Designing a minibinder for a Paenibacillaceae SDR family oxidoreductase

The target is an SDR family oxidoreductase from Paenibacillaceae, possibly one domain of it: MFRQLACEAGPQGIRVICLRSSGSRDMPGVREAMRIHANNAGISIEELEANNAESTLLKKLPKLAEVADVAVLLASDRASTITGAIANVTCGGIVD

The starting binder is: SPRPRLVLIPIIYDPETGEREPNLVLKNPPPPEEVRALVLQALSADWTPEKIARYRALSRRIIRAMIKKTKSDEEIDKLIAELRKIIQ

Predicted complex (target, then binder):
Amino acid sequence: MFRQLACEAGPQGIRVICLRSSGSRDMPGVREAMRIHANNAGISIEELEANNAESTLLKKLPKLAEVADVAVLLASDRASTITGAIANVTCGGIVD
Amino acid sequence: SPRPRLVLIPIIYDPETGEREPNLVLKNPPPPEEVRALVLQALSADWTPEKIARYRALSRRIIRAMIKKTKSDEEIDKLIAELRKIIQ
Repeated sequence: MFRQLACEAGPQGIRVICLRSSGSRDMPGVREAMRIHANNAGISIEELEANNAESTLLKKLPKLAEVADVAVLLASDRASTITGAIANVTCGGIVD
Repeated sequence: SPRPRLVLIPIIYDPETGEREPNLVLKNPPPPEEVRALVLQALSADWTPEKIARYRALSRRIIRAMIKKTKSDEEIDKLIAELRKIIQ
């Protein structure tokens, strides 16, 4: 469990974060998974992507560049108090 | 001098085990451009089960060595370079 790792790392000044992302078709792994799912469901990949976006709170899916930007923010010293956390970068697709 | 620390961008979820690995491990992070490039590279990579297993094993070794201080900065840097080659 990464939380135990964060506990061990904290005294050494090491922050440990799980960046959990969803995404759109501009991510190759996401694109392939969507292609398979759309084919199995008998709908287009465009329809599947639209359905996935509609299920989110922001009504969109994050793009590759947007997830990378969040990683930059979490790496900055303005996020220095964040460790031992899961950051959901899903436009509200996963809520906790 | 400060040691740039590894930003690990492993596969977060292993469907066979359900285990979660951290993908950001930060101490004195590298410049923002390098962090961004690393994350873009990892998110764009063609992850095969073999690459996933290799990346996870090496990243765990690096993280443990950083926490327990069992390796020098130079040894850690070499392991990080090896880690990054897996996703090239």

All structures and binding outcomes here are computed predictions, and none comes from an assay.

1. What does L24->I do in the binder's second strand? L24 pairs its backbone with target I17 and rests against I17, L19, A71 and L74. The mutation is predicted to impair binding. I24 holds no steady contact, and the binder shifts so that its R5 pairs with target R15. Branching next to the backbone may fit poorly here, despite the similar hydrophobicity.

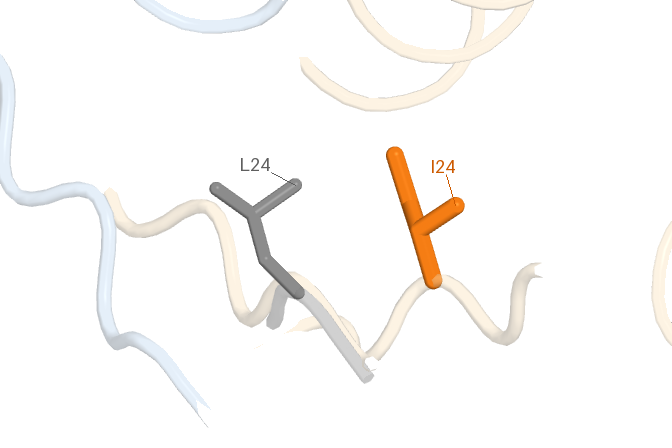
L24->I, with the old binder laid onto the new pose, the old side chain gray and the new orange; target residues, blue in close-ups, are too distant to appear. Each close-up shows one of several predicted models, with close polar atoms joined by dashes; the text follows the consensus of the predictions, so the two can differ.

2. How does M66->I fare in the binder's second helix, where methionine lies against target I14? Binding is predicted to be impaired. I66 only grazes I14, and binder K69 loses its hydrogen bond to target Q12, although binder R64 gains a salt bridge with target E8. The shorter, stiffer isoleucine probably lacks methionine's reach.

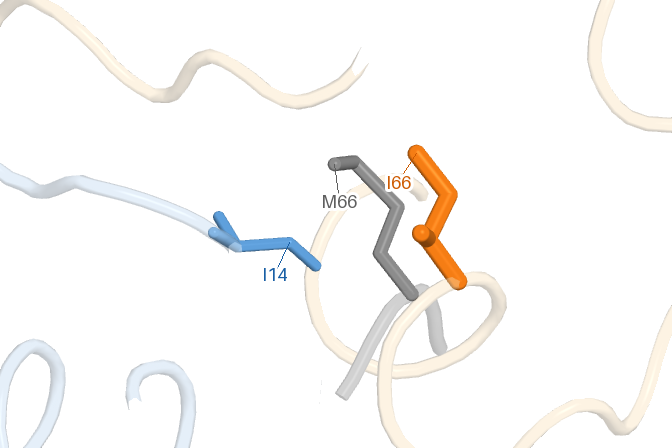
M66->I with target I14.

3. What follows from P32->I + K69->P? Binder P32, in the first helix, brushes target V72, while K69, in a loop, hydrogen-bonds to target Q12. The pair is predicted to impair binding severely. I32 meets V72, but P69 has no lasting contact, the pose shifts, and binder N23 loses its pairing with target I17. This trial alone cannot apportion the blame.

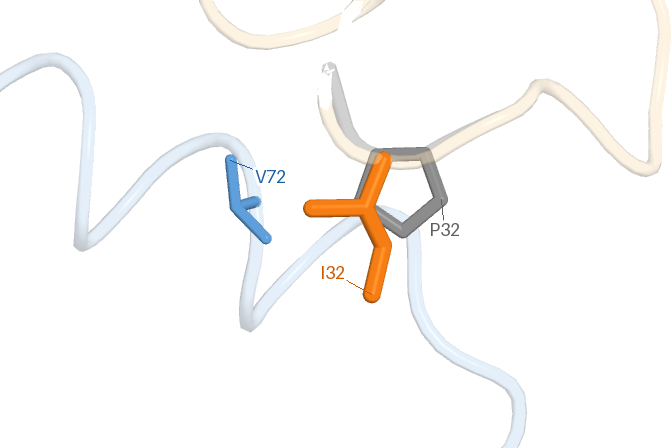
P32->I with target V72.

4. And P32->I alone, replacing that light touch on target V72? It too is predicted to impair binding severely, so K69->P is not needed for a large loss. I32 sits against V72, while binder K27 loses its hydrogen bond to the target's Q12 backbone. The contacts hardly explain so much damage; proline may help shape the start of the helix.

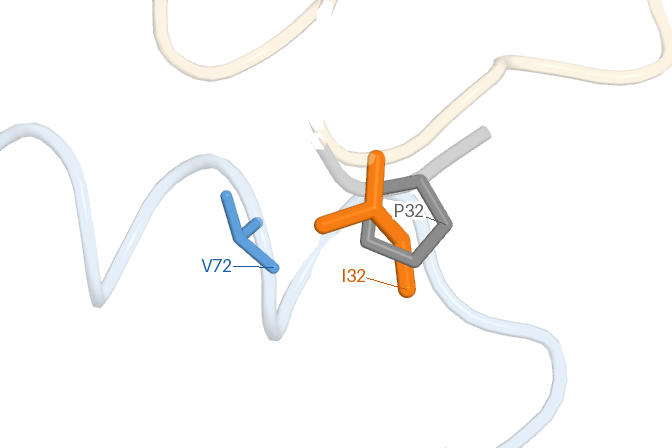
P32->I alone with target V72.

5. What about I12->P + S44->G? In the binder's first strand, I12 skims target R20 and S21; in its first helix, S44 skims target P28 and L64. Predicted binding is about unchanged, and the starting design stays. P12 has no steady contact, and G44 keeps the same faint ones. Both side chains are probably peripheral.

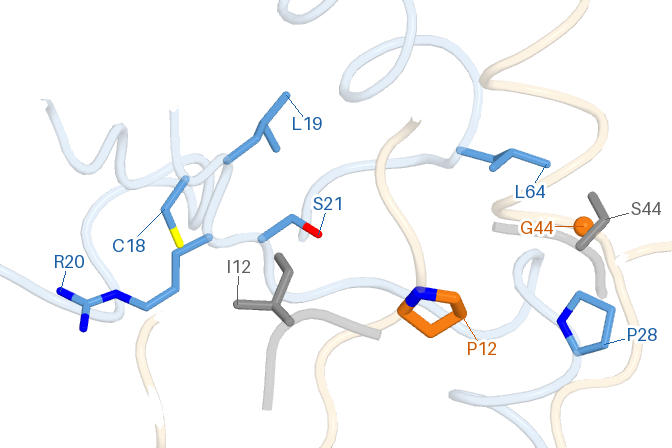
S44->G and I12->P with target R20, S21, P28 and L64 among the residues drawn.

6. What happens with L43->D, where the binder's first helix leans on target L64 and V67? Predicted binding stays much the same, and the mutation is not kept. D43 touches target M27 and L64, while other contacts along the helix rearrange. This position may be exposed enough to accommodate a small charged group.

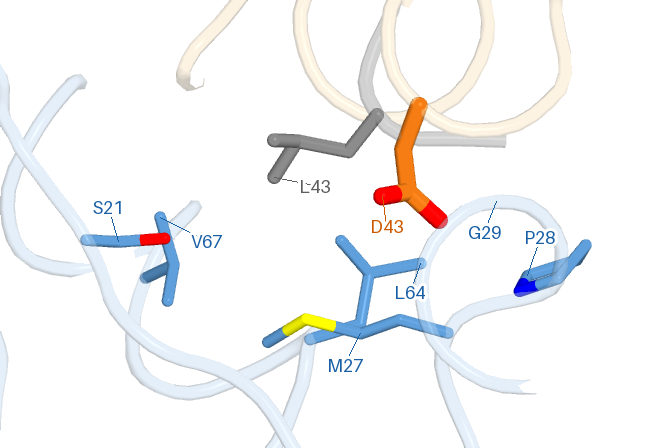
L43->D with target M27, L64 and V67 and their neighbors.

7. What comes of P22->F in the binder's second strand, where proline nestles against target F2, L5 and V16? The mutation is predicted to improve binding and is carried forward. F22 pairs its backbone with target L19, binder R20 pairs with target S21, and binder E21 forms a salt bridge with target R20, though binder N23 gives up its hydrogen bonds to the target. Proline has no backbone NH to donate, so replacing it probably lets the strand pair further, with no clear role for the aromatic ring.

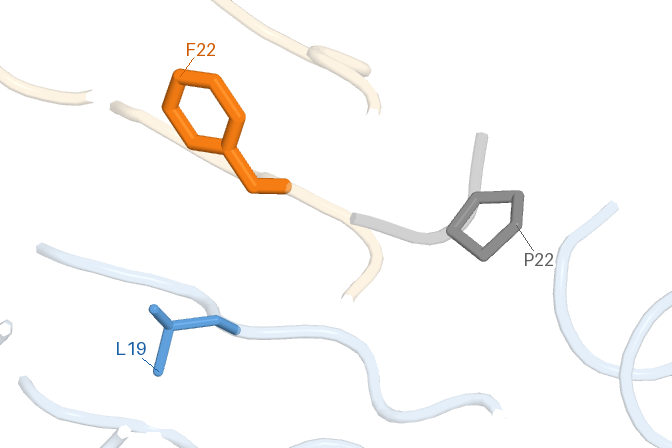
P22->F with target L19, the old binder laid onto the new pose.

8. How does that strand take N23->D + L24->S? N23 now only brushes target F2, I17 and C18, while L24 pairs with I17 and contacts L19 and A71. Together they are predicted to impair binding greatly. Neither new residue holds a steady contact, and binder V25 and K27 lose contacts too. Polar side chains may unsettle the strand beside this hydrophobic surface, though their effects cannot be separated.

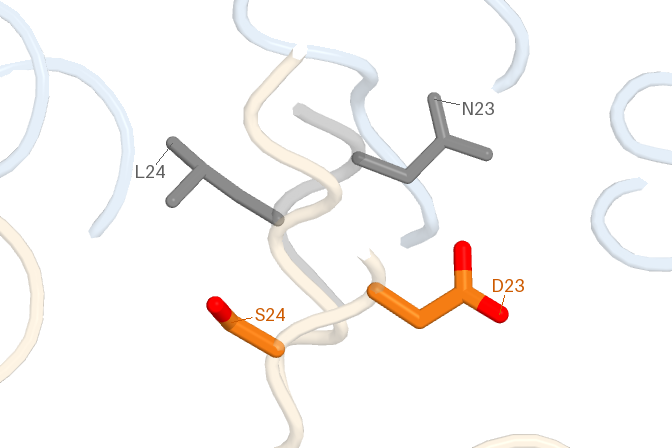
L24->S and N23->D, the old binder laid onto the new pose, with no target residue near enough to draw.

9. Does V25->I + K69->R matter? Binder V25 touches target V16 from the second strand, and K69 hydrogen-bonds to target Q12. Predicted binding is essentially level, so neither is kept. I25 still touches V16, while R69 only grazes Q12. The extra carbon at 25 seems to add little, and the hydrogen bond looks dispensable.

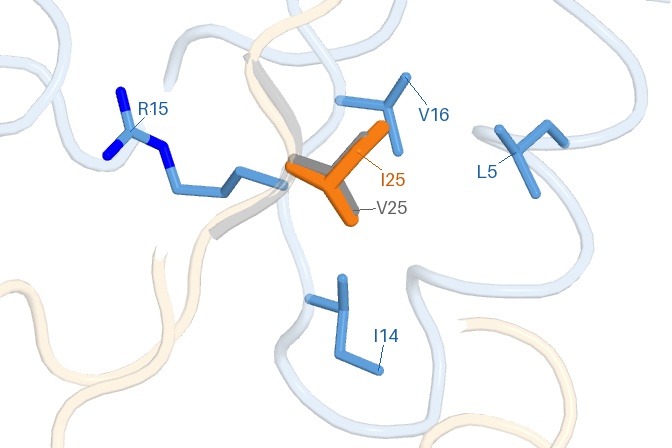
V25->I with target L5, I14, R15 and V16.

10. What of I9->E, at a position in the binder's first strand with no steady target contact? No real change in binding is predicted, and it is left behind. E9 makes no lasting contact either, so its charge probably has nothing on the target to act on.

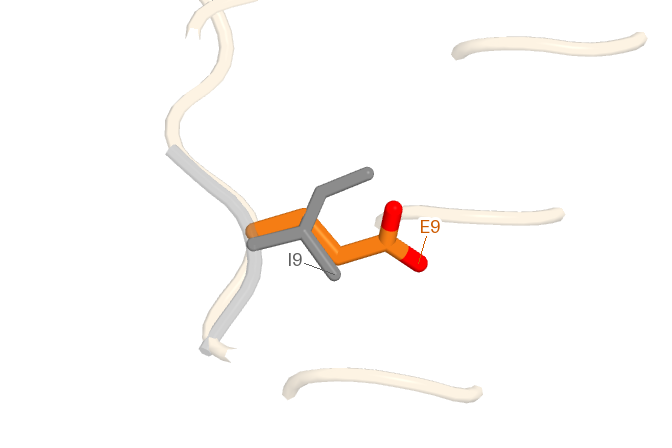
I9->E, with no target residue close enough to show.

11. And Q41->K, where a glutamine in the binder's first helix holds no steady target contact? Predicted binding again stays about the same, and the mutation is dropped. K41 also stays clear of the target, as would suit one polar surface residue replacing another.

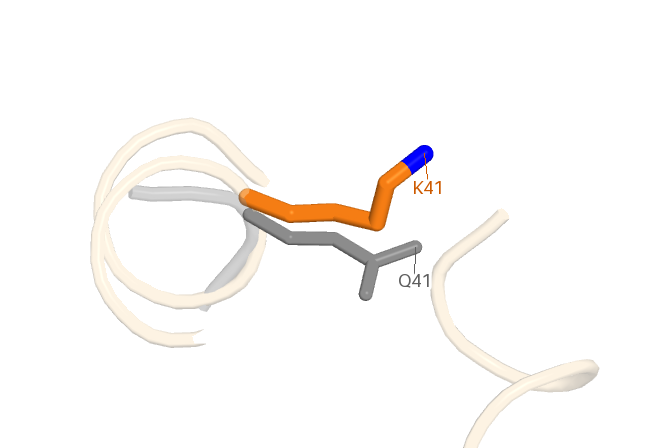
Q41->K, with no target residue within drawing range.

12. What does E19->M + L24->A do to the binder's second strand? E19 lightly touches target S21; L24 pairs with target I17 and contacts L19 and A71. Binding is predicted to be about unchanged, and neither is retained. M19 reaches target R20 and I94, while A24 loses leucine's packing but keeps the backbone bond. That bond, missing with isoleucine and serine, may matter more than bulk, though M19 could be compensating.

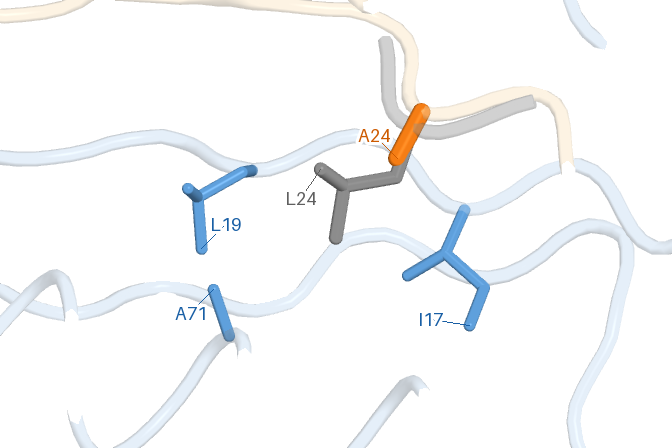
L24->A with target I17, L19 and A71.

13. Where does I67->H + K69->Q lead? Binder I67, in the second helix, lies against target E8 and A9, and K69 hydrogen-bonds to target Q12. Predicted binding hardly moves, so the best design so far stands. H67 and Q69 preserve those same contacts, suggesting that this partly polar edge accepts polar substitutes.

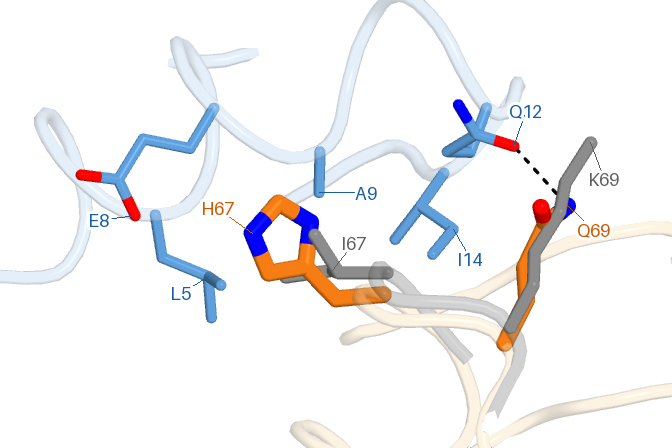
I67->H and K69->Q with target L5, E8, A9, Q12 and I14.

14. What is the effect of L8->P + R20->Q? Binder L8, in the first strand, has no steady target contact, and binder R20, in the second, pairs its backbone with target S21. The combination is predicted to improve binding, and both are carried forward. P8 stays off the target, while Q20 keeps the pairing and adds contact with target M27. Binder Y13 and P15 also reach M27, and P15 meets target G29. A shorter, neutral residue at 20 may let this end settle against the target's loop, but P8 could equally be reshaping the binder.

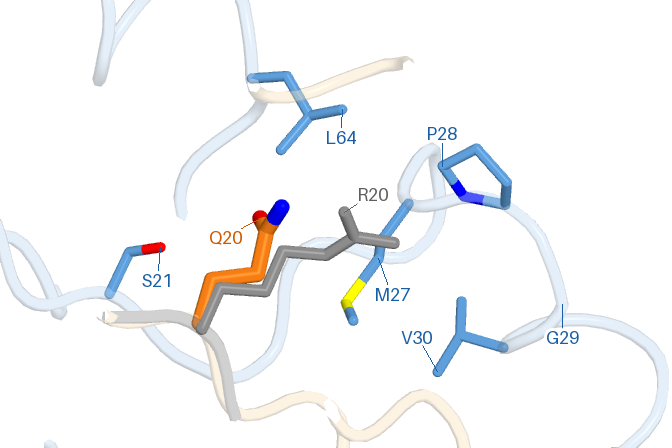
R20->Q with target S21, M27, P28, G29, V30 and L64.

15. How does this design respond to L43->R + K69->R? Binder L43 sits against target L64, V67 and A68, and K69 hydrogen-bonds to target Q12. The pair is predicted to impair binding sharply. R69 keeps its bond, and R43 bonds to target S21 and touches M27 and L64, but binder Y13 and P15 lose their hold on M27 and G29. Since R69 was tolerated in another combination, suspicion falls on R43, which may crowd the loop in a way the short aspartate would not.

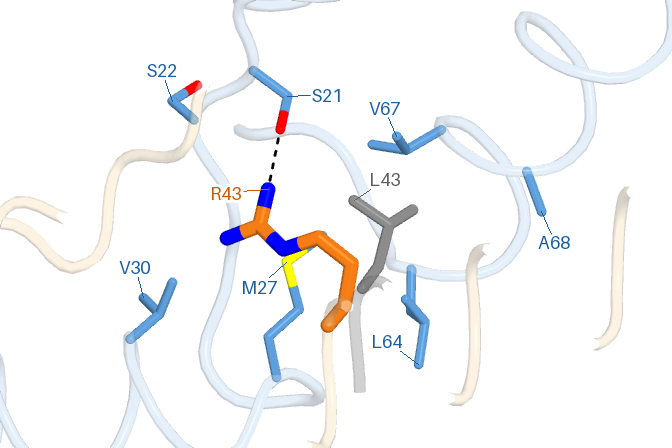
L43->R with target S21, M27, L64, V67 and A68 among the residues drawn.

16. What results from L26->F + P29->Y? Binder L26 pairs with target R15 and touches R15 and A75; P29, in the following loop, also touches A75. These mutations are predicted to impair binding. F26 keeps its contacts and adds target I17 and L74, while Y29 moves to target S76, D77 and S80. Yet binder Y13 and P15 lose their contacts with target M27 and G29. One or both rings may tilt the binder at the expense of its far end.

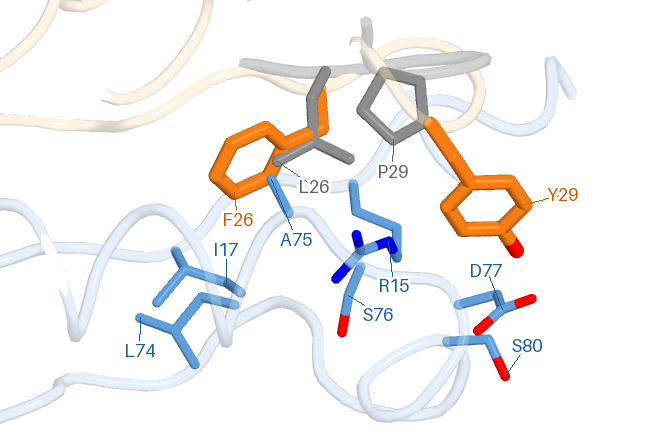
L26->F and P29->Y with target R15, I17, L74, A75, S76, D77 and S80.

17. What about R36->M in the binder's first helix, where arginine forms a salt bridge with target D69 and rests on V72? The prediction is that it impairs binding. M36 touches target A68, D69 and V72 but cannot pair with the charge. Binder Y13 moves from target M27 to G29, and binder P15 loses both. The added packing probably does not repay the lost salt bridge.

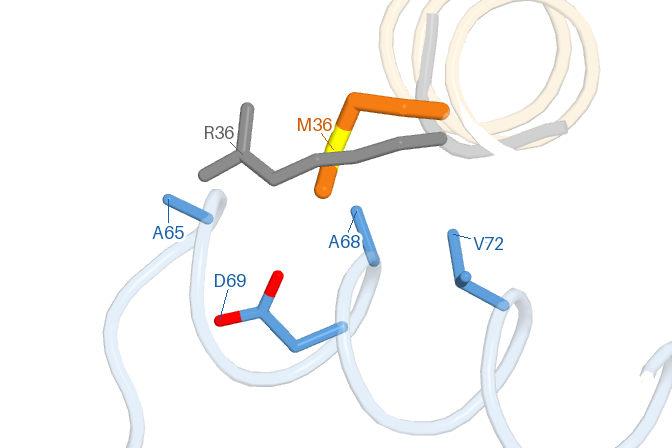
R36->M with target A65, A68, D69 and V72.

18. How does E19->T + I67->F fare? Binder E19 skims target S21, S22 and M27, and binder I67 contacts target E8 and A9. The pair is predicted to impair binding heavily. T19 meets target R20, S21, S22 and I94, and F67 trades E8 for L5 and I14, while binder Y13 and P15 again lose their contacts with M27 and G29. Branching at 19 or a larger ring at 67 may disturb the fit, but neither is tested alone.

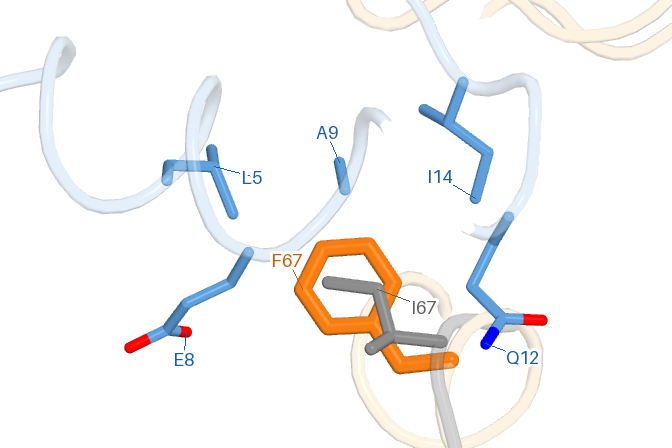
I67->F with target L5, E8, A9, Q12 and I14.

The best design overall comes from trial 14, carries L8->P + R20->Q + P22->F, and is predicted, with a confidently modelled interface, to bind far better than the start: SPRPRLVPIPIIYDPETGEQEFNLVLKNPPPPEEVRALVLQALSADWTPEKIARYRALSRRIIRAMIKKTKSDEEIDKLIAELRKIIQ

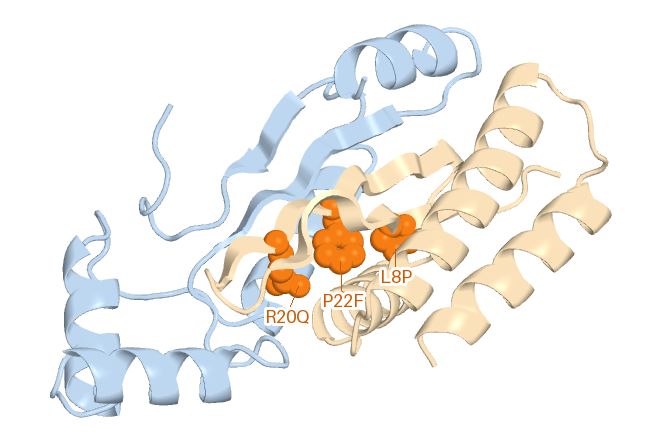
The final complex, with the target pale blue, the binder pale orange and the side chains changed from the start as orange spheres.

Above all, the predictions favor a binder strand that pairs along the target's strand: binder positions 26, 24, 22 and 20 bond to the backbones of target R15, I17, L19 and S21. Position 22 does better with phenylalanine than proline, probably for its free NH. Position 24 is well served by leucine and accepts alanine alongside M19, whereas isoleucine, or serine alongside D23, loses the pairing. Acidic E21 complements target R20, and neutral Q20, introduced with P8, accompanies contacts from binder Y13 and P15 to the target's M27 to G29 loop. Those contacts are disrupted in every later trial that fares worse.

On the binder's helices, the predictions favor hydrophobic V35, V39, L40 and L43 against the target helix spanning L64 to A75, arginine at 36 for target D69, proline at 32, and methionine at 66 for target I14. Binder positions 9 and 41 look permissive, and 67 and 69 accept some polar replacements. The predictions disfavor isoleucine at 32 or 66, removing the charge at 36, and the combinations that put arginine at 43 or large aromatic rings at 26, 29 or 67: new local contacts seem worth little when they cost the strand pairing or the hold on the loop.